Editing a nanobody against 30S ribosomal protein S9

The target is 30S ribosomal protein S9 from the Parcubacteria group: MVKLFKADKPSFDDWSANKKRISEYFPVSKLQNIITAPLDKTSLRDKFKAEIISKGGGKNGQAEAIRLAISRALVKFDGGLKKILKSHGYLTRDARKVERKKPGLKKARRAPQWQKR

The starting nanobody, numbered sequentially along its chain: QVQLQESGGGLVQAGGSLRLSCAVSGITVSTYTMYWYRQAPGKQRELVAIILRSGSTSYADSAKGRFTISRDNTKNTVYLQMDNLKPEDTAVYYCNAADEYNDYWGQGTQVTVSS

All structures here are predictions, and every change in binding is a computer model's judgment of them, not a measurement.

Q: Binder L52 rests against target F77, D78 and L81, and binder S58 hydrogen-bonds to the target's S43 backbone. What does L52->F/S58->P do?

A: It is predicted to weaken binding greatly, and no reliable complex emerges. A bulky ring or a backbone-constraining proline could spoil the fit.

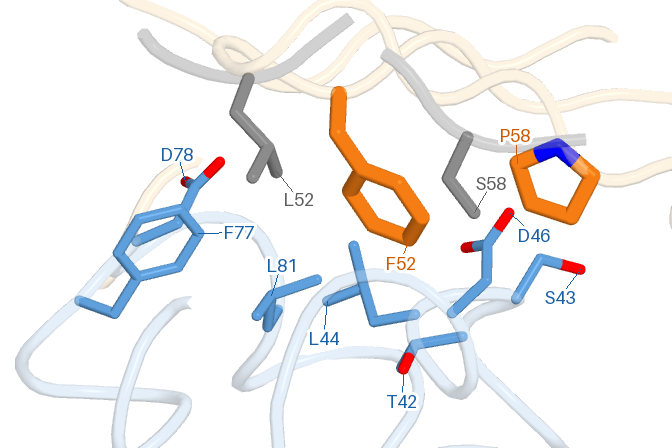
L52->F/S58->P near target S43, F77 and L81, with old side chains gray, new ones orange and target residues blue. The close-ups each come from a single predicted structure, whose polar contacts are dashed; the text follows the consensus of the predictions, so the two can differ.

Q: Binder Y35 contacts target K83 and I84 and hydrogen-bonds to the G80 backbone, while binder E100 meets target G79. How does Y35->F/E100->Y fare?

A: It ranks better and becomes the running best. F35 loses only the hydrogen bond. Y100 lies across target V75, G79 and K82, bonding to K82 through its backbone. Broader contact may help, though either edit could be responsible.

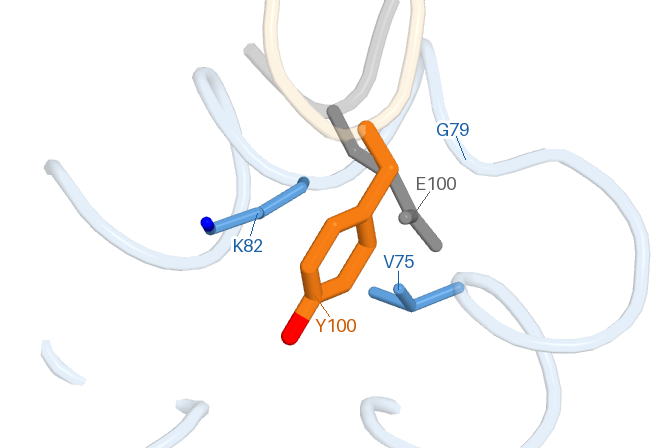
E100->Y beside target V75, G79 and K82.

Q: Binder S54 grazes target K6 and F77, and binder Y100 covers target V75, G79 and K82. What follows from S54->F/Y100->E?

A: The pair is expected to hurt. F54 meets target F77, while E100 keeps its neighbors but loses the backbone bond to target K82. That loss or the added bulk at 54 may be the cost.

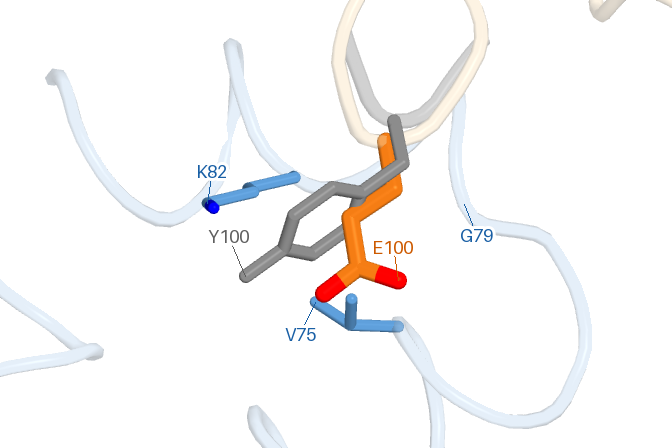
Y100->E beside target V75, G79 and K82.

Q: Binder L52 leans on target D78 and L81, while binder D99 skims target G79 and G80. What about L52->N/D99->T?

A: This candidate ranks worse. T99 stays peripheral, N52 makes little contact, and binder R53 loses its backbone bond to target D78. Polar asparagine probably replaces leucine poorly on this partly hydrophobic patch.

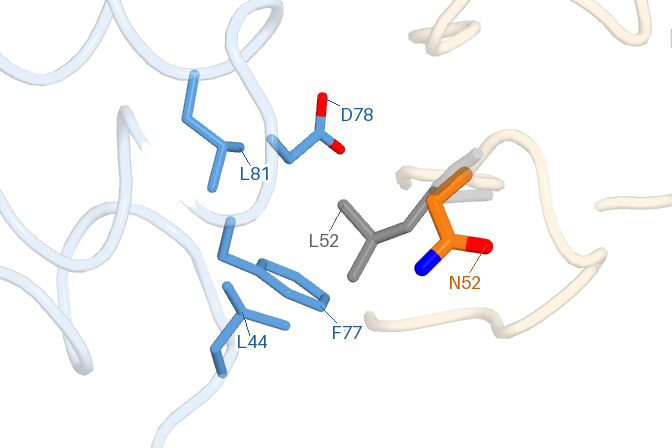
L52->N with target L44, F77, D78 and L81.

Q: Binder S58 bonds to the target's S43 backbone, and binder D99 hardly reaches the target. How does S58->R/D99->R compare?

A: It is expected to reduce affinity sharply. R58 bonds to target S43 and the K41 backbone, and R99 adds little, while binder R53 loses its salt bridge to target D78. Accommodating a long arginine may shift the binder.

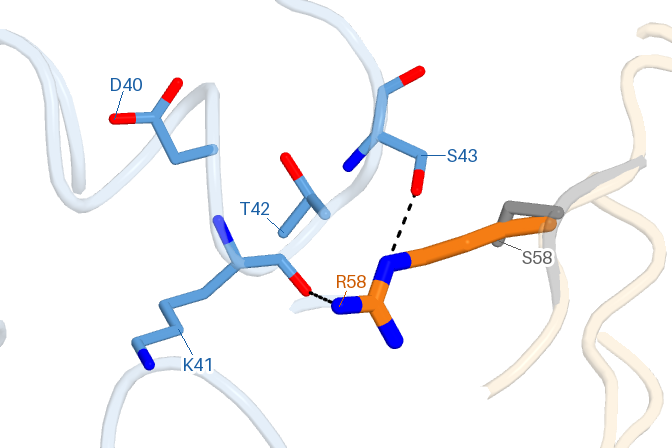
S58->R near target K41, T42 and S43, with the old binder overlaid on the new pose.

Q: Binder S56 has no steady partner, and binder S58 sits against target S43. What is the effect of S56->D/S58->T?

A: Binding is predicted to strengthen, and both edits are kept. D56 forms a salt bridge with target K6, and T58 retains the backbone bond while reaching target L44. Binder K64 also pairs with target D46, so complementary charges plausibly contribute.

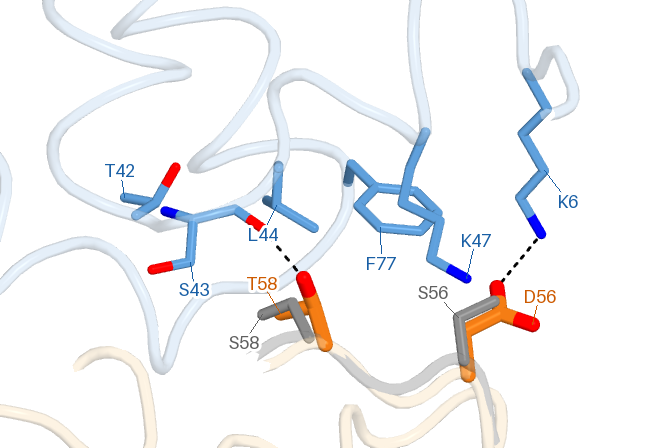
S56->D/S58->T with target K6, S43 and L44.

Q: Binder I50 brushes target T42 and L81, and binder Y100 contacts target V75 and K82. Where does I50->L/Y100->W rank?

A: It ranks far worse. Both new residues keep the old contacts, and binder T33 loses its close fit against target D78. The contacts do not explain so large a drop.

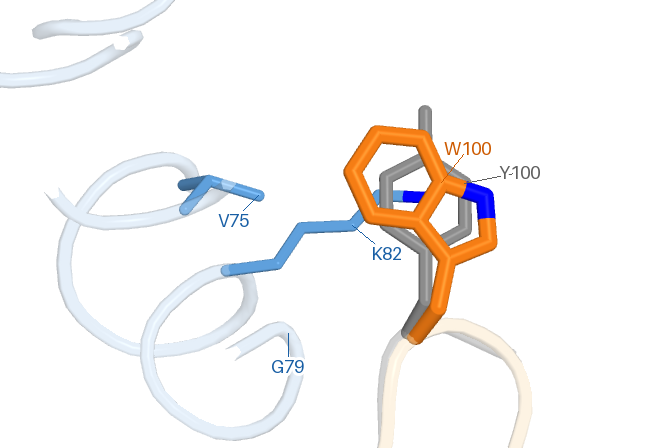
Y100->W beside target V75, G79 and K82.

Q: Binder F35 lies against target K83 and I84, with binder D99 at the edge of target G79 and G80. What does F35->Y/D99->N do?

A: It is expected to hurt, although Y35 regains its bond to the target's G80 backbone and N99 stays marginal. Perhaps that bond does not repay the cost of stripping water from the hydroxyl.

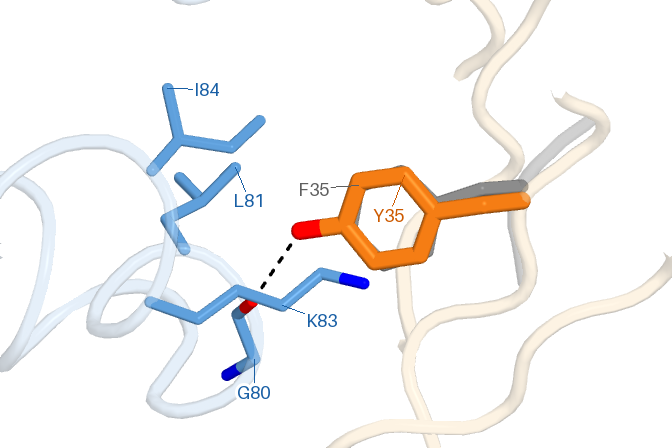
F35->Y with target G80, K83 and I84.

Q: Binder T58 touches target S43 and L44 and bonds to the S43 backbone, while binder D99 remains peripheral. How does T58->G/D99->N fare?

A: It is expected to enhance affinity and becomes the running best. Neither new residue makes much contact, but binder Y59 gains a backbone-to-backbone bond with target S43, and binder L47 and L52 reach target T42 and L44, respectively. Removing a side chain may let the surfaces settle closer, despite lost backbone bonds at binder T57 and Y100.

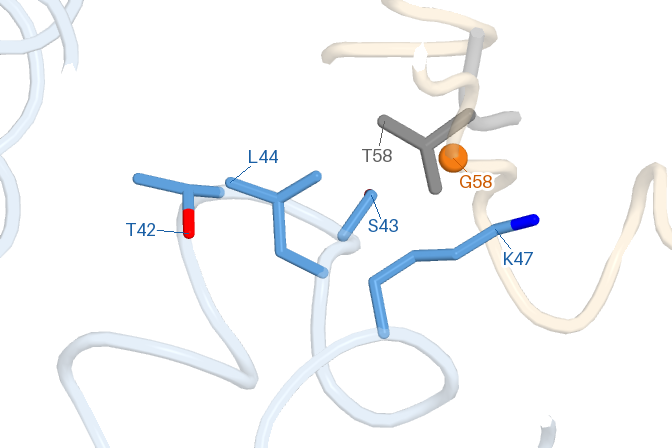
T58->G with target T42, S43 and L44.

Q: Binder L52 now nestles among target L44, F77, D78 and L81, and binder Y100 spans target V75, G79 and K82. What about L52->F/Y100->L?

A: Predicted binding weakens. F52 keeps the same partners, L100 loses target V75, and the bond between binder Y59 and target S43 disappears. The larger ring may push the neighboring surfaces apart.

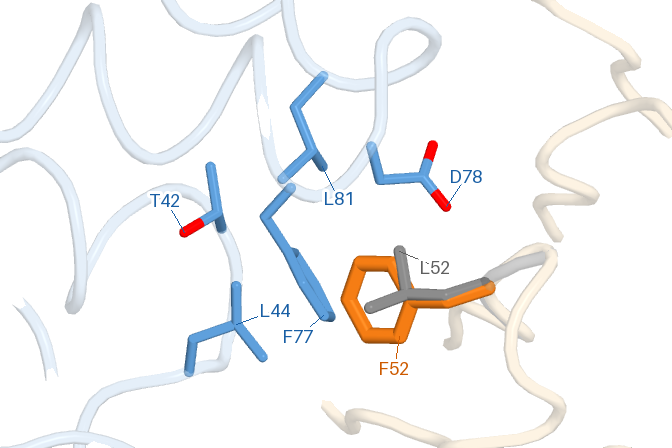
L52->F among target L44, F77, D78 and L81, with the old binder overlaid on the new pose.

Q: Binder Y59 shares a backbone bond with target S43, and binder Y100 reaches target V75, G79 and K82. What follows from Y59->I/Y100->H?

A: The ranking is about level, so the running best stays. I59 loses the bond and H100 loses target V75, but a backbone bond from binder T57 to target K47 may compensate.

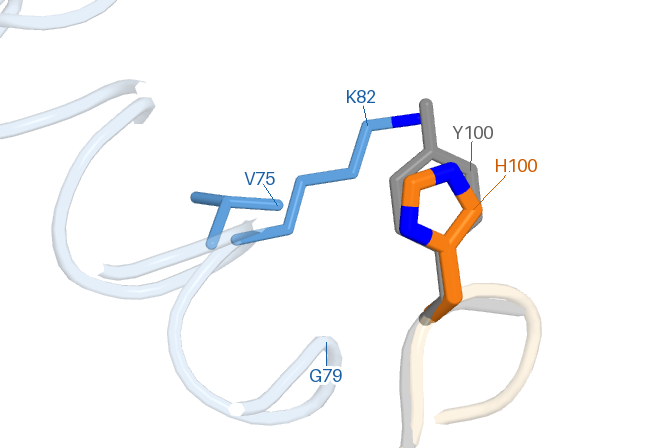
Y100->H beside target V75, G79 and K82.

Q: Binder F35 touches target I84, and binder Y59 bonds to target S43. How does F35->W/Y59->T compare?

A: Little change is predicted, and neither edit is kept. W35 extends to target L81 while T59 gives up the backbone bond, so the effects may offset each other.

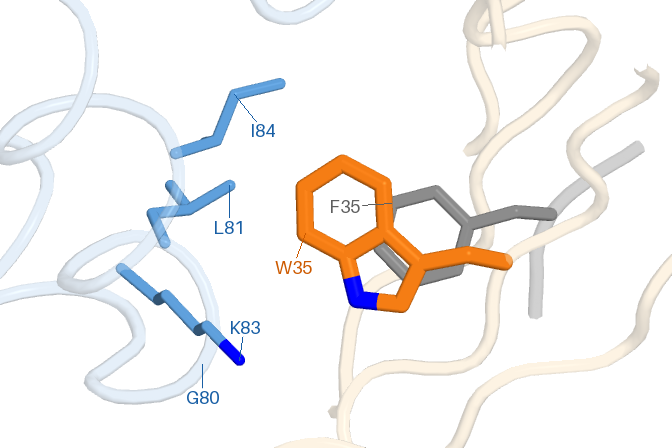
F35->W with target L81, K83 and I84.

Q: Binder R53 bonds through its backbone to target D78, and binder T57 skims target L44 and K47. What does R53->K/T57->L do?

A: It ranks about the same and is set aside. K53 keeps the bond and rests against target D78, while L57 remains marginal. Lysine preserves the positive charge, which probably makes the swap mild.

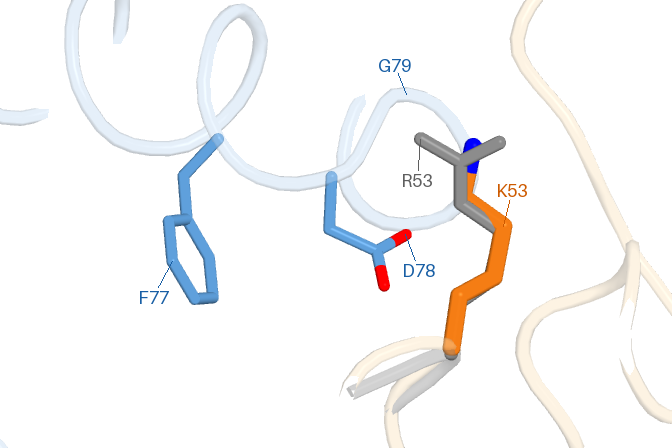
R53->K near target F77, D78 and G79.

Q: Binder T57 lightly touches target L44 and K47, and binder G58 grazes target S43 and L44. What is the effect of T57->D/G58->R?

A: A large loss of affinity is expected. D57 has no stable partner. R58 bonds to the target's S43 backbone and pairs with its D46, but sits near its positive K47. The contacts that binder L47, L52 and Y59 gained alongside glycine vanish, suggesting crowding as well as repulsion.

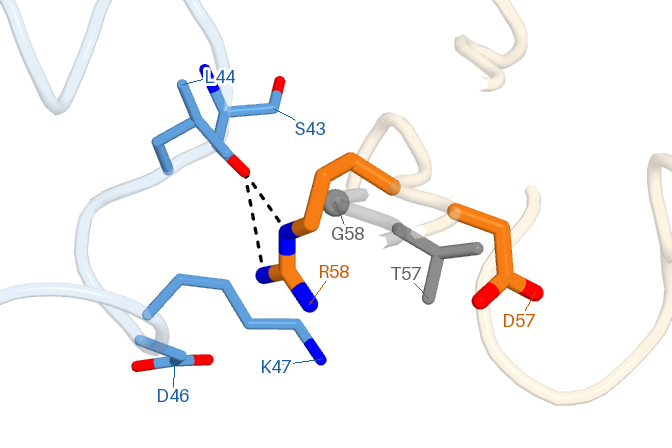
T57->D/G58->R with target S43, L44, D46 and K47.

Q: Binder Y100 covers target V75, G79 and K82, and binder D103 meets target K83. Where does Y100->L/D103->Q rank?

A: It roughly ties with the running best, which stays. L100 loses target V75, and Q103 still meets target K83. Leucine seems tolerable at 100, pointing to F52 as the likelier problem in L52->F/Y100->L.

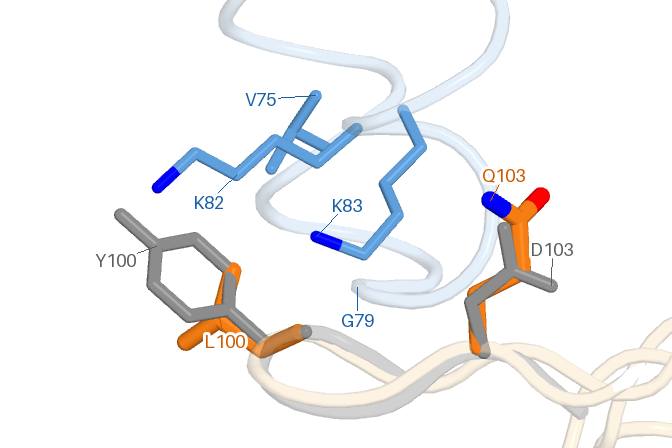
Y100->L/D103->Q with target V75, G79, K82 and K83.

Q: Binder N99 brushes target G79 and G80, while binder Y100 lies over target V75, G79 and K82. What about N99->D/Y100->E?

A: Predicted affinity hardly moves, and the edits are dropped. D99 stays peripheral and E100 retains only target G79. Since both starting residues return at little cost, the ring at 100 appears dispensable here.

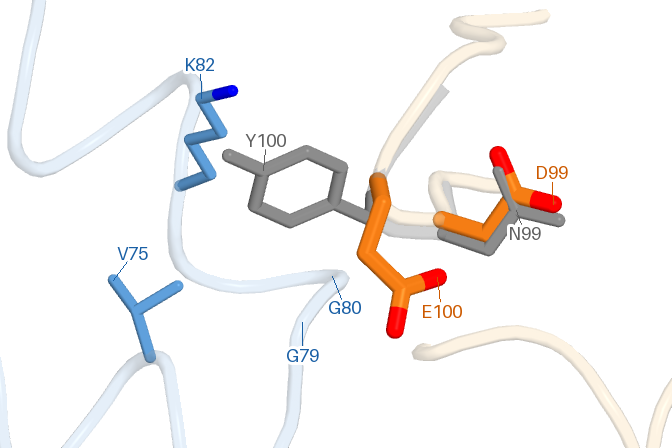
N99->D/Y100->E with target V75, G79, G80 and K82.

Q: Binder F35 contacts target I84, and binder L52 contacts target L44, F77, D78 and L81. How does F35->V/L52->K fare?

A: This candidate ranks far worse, with no dependable bound arrangement. Shrinking one hydrophobic side chain and giving another a charge probably undermines the nonpolar center of the interface.

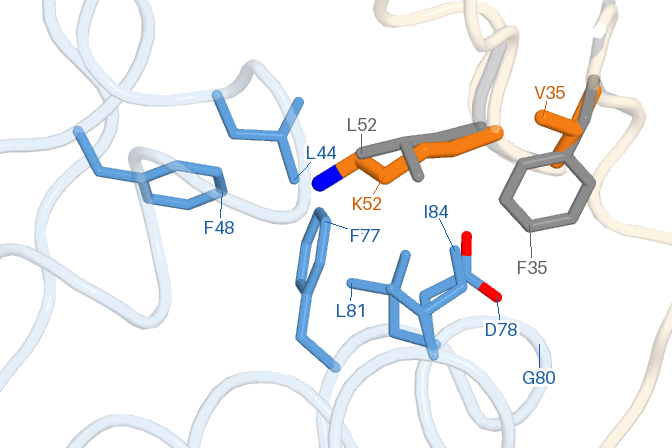
F35->V/L52->K near target L44, F77, L81 and I84.

Q: Binder Y59 bonds to the target's S43 backbone, and binder A98 only just reaches target G80. What follows from Y59->L/A98->T?

A: The pair is expected to make little difference and is not kept. T98 hydrogen-bonds to the target's G80 backbone, possibly balancing the bond that L59 loses.

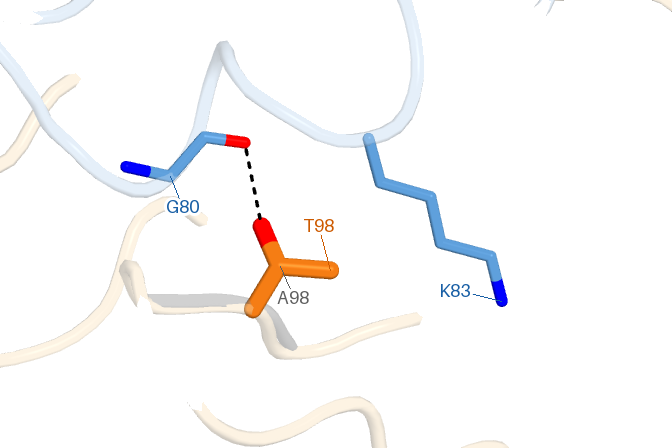
A98->T beside target G80 and K83.

Q: Binder G58 skims target S43 and L44, next to the backbone bond from binder Y59 to target S43. What does G58->Q/Y59->F do?

A: It is predicted to weaken binding greatly. Q58 bonds to the target's S43 backbone, but F59 does not, and binder K64 loses its salt bridge to target D46. Other edits at 59 appear tolerated, so bulk at 58 is the likelier cause.

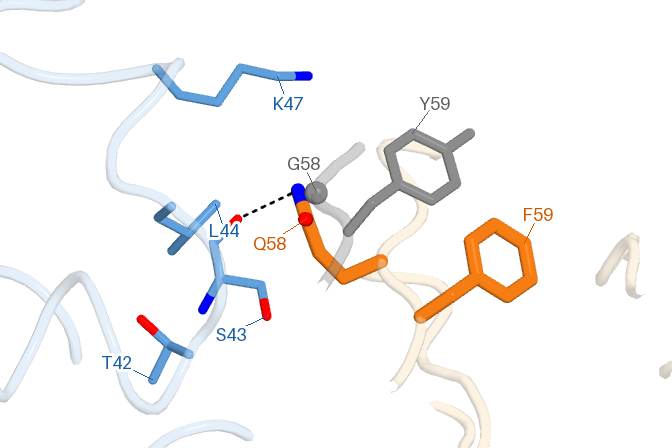
G58->Q/Y59->F with target T42, S43, L44 and K47.

The overall best carries Y35->F/S56->D/S58->G/D99->N/E100->Y, ranks far better than the start and has a confidently predicted interface: QVQLQESGGGLVQAGGSLRLSCAVSGITVSTYTMFWYRQAPGKQRELVAIILRSGDTGYADSAKGRFTISRDNTKNTVYLQMDNLKPEDTAVYYCNAANYYNDYWGQGTQVTVSS

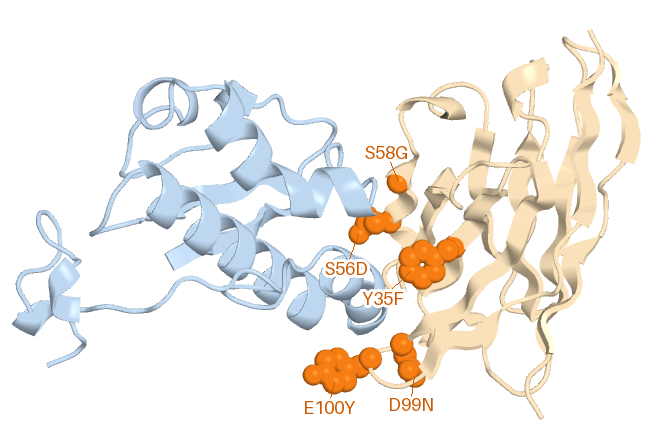
The final complex, with the target pale blue, the binder pale orange and side chains that differ from the start as orange spheres.

The predictions favor a hydrophobic center, with binder L52 against target L44, F77, D78 and L81, and binder F35 against target I84. At 35, phenylalanine appears preferable to tyrosine, and tryptophan seems tolerated. Around this center, binder T33 and R53 hydrogen-bond to target D78, and binder N96 to target K83. Acidic binder D56 pairs with target K6, and basic binder K64 with target D46.

They also favor a small residue at binder 58, especially glycine, which seems to let the backbone of binder Y59 and A60 bond to target S43. Binder 59 and 100 accept several side chains, although the candidate combining L50 and W100 ranks far worse. Because every edit comes paired with another, these preferences are inferences. They argue against long side chains or proline at 58, against polar, charged or aromatic replacements at 52, and against adding a hydrogen bond at the expense of the surrounding fit.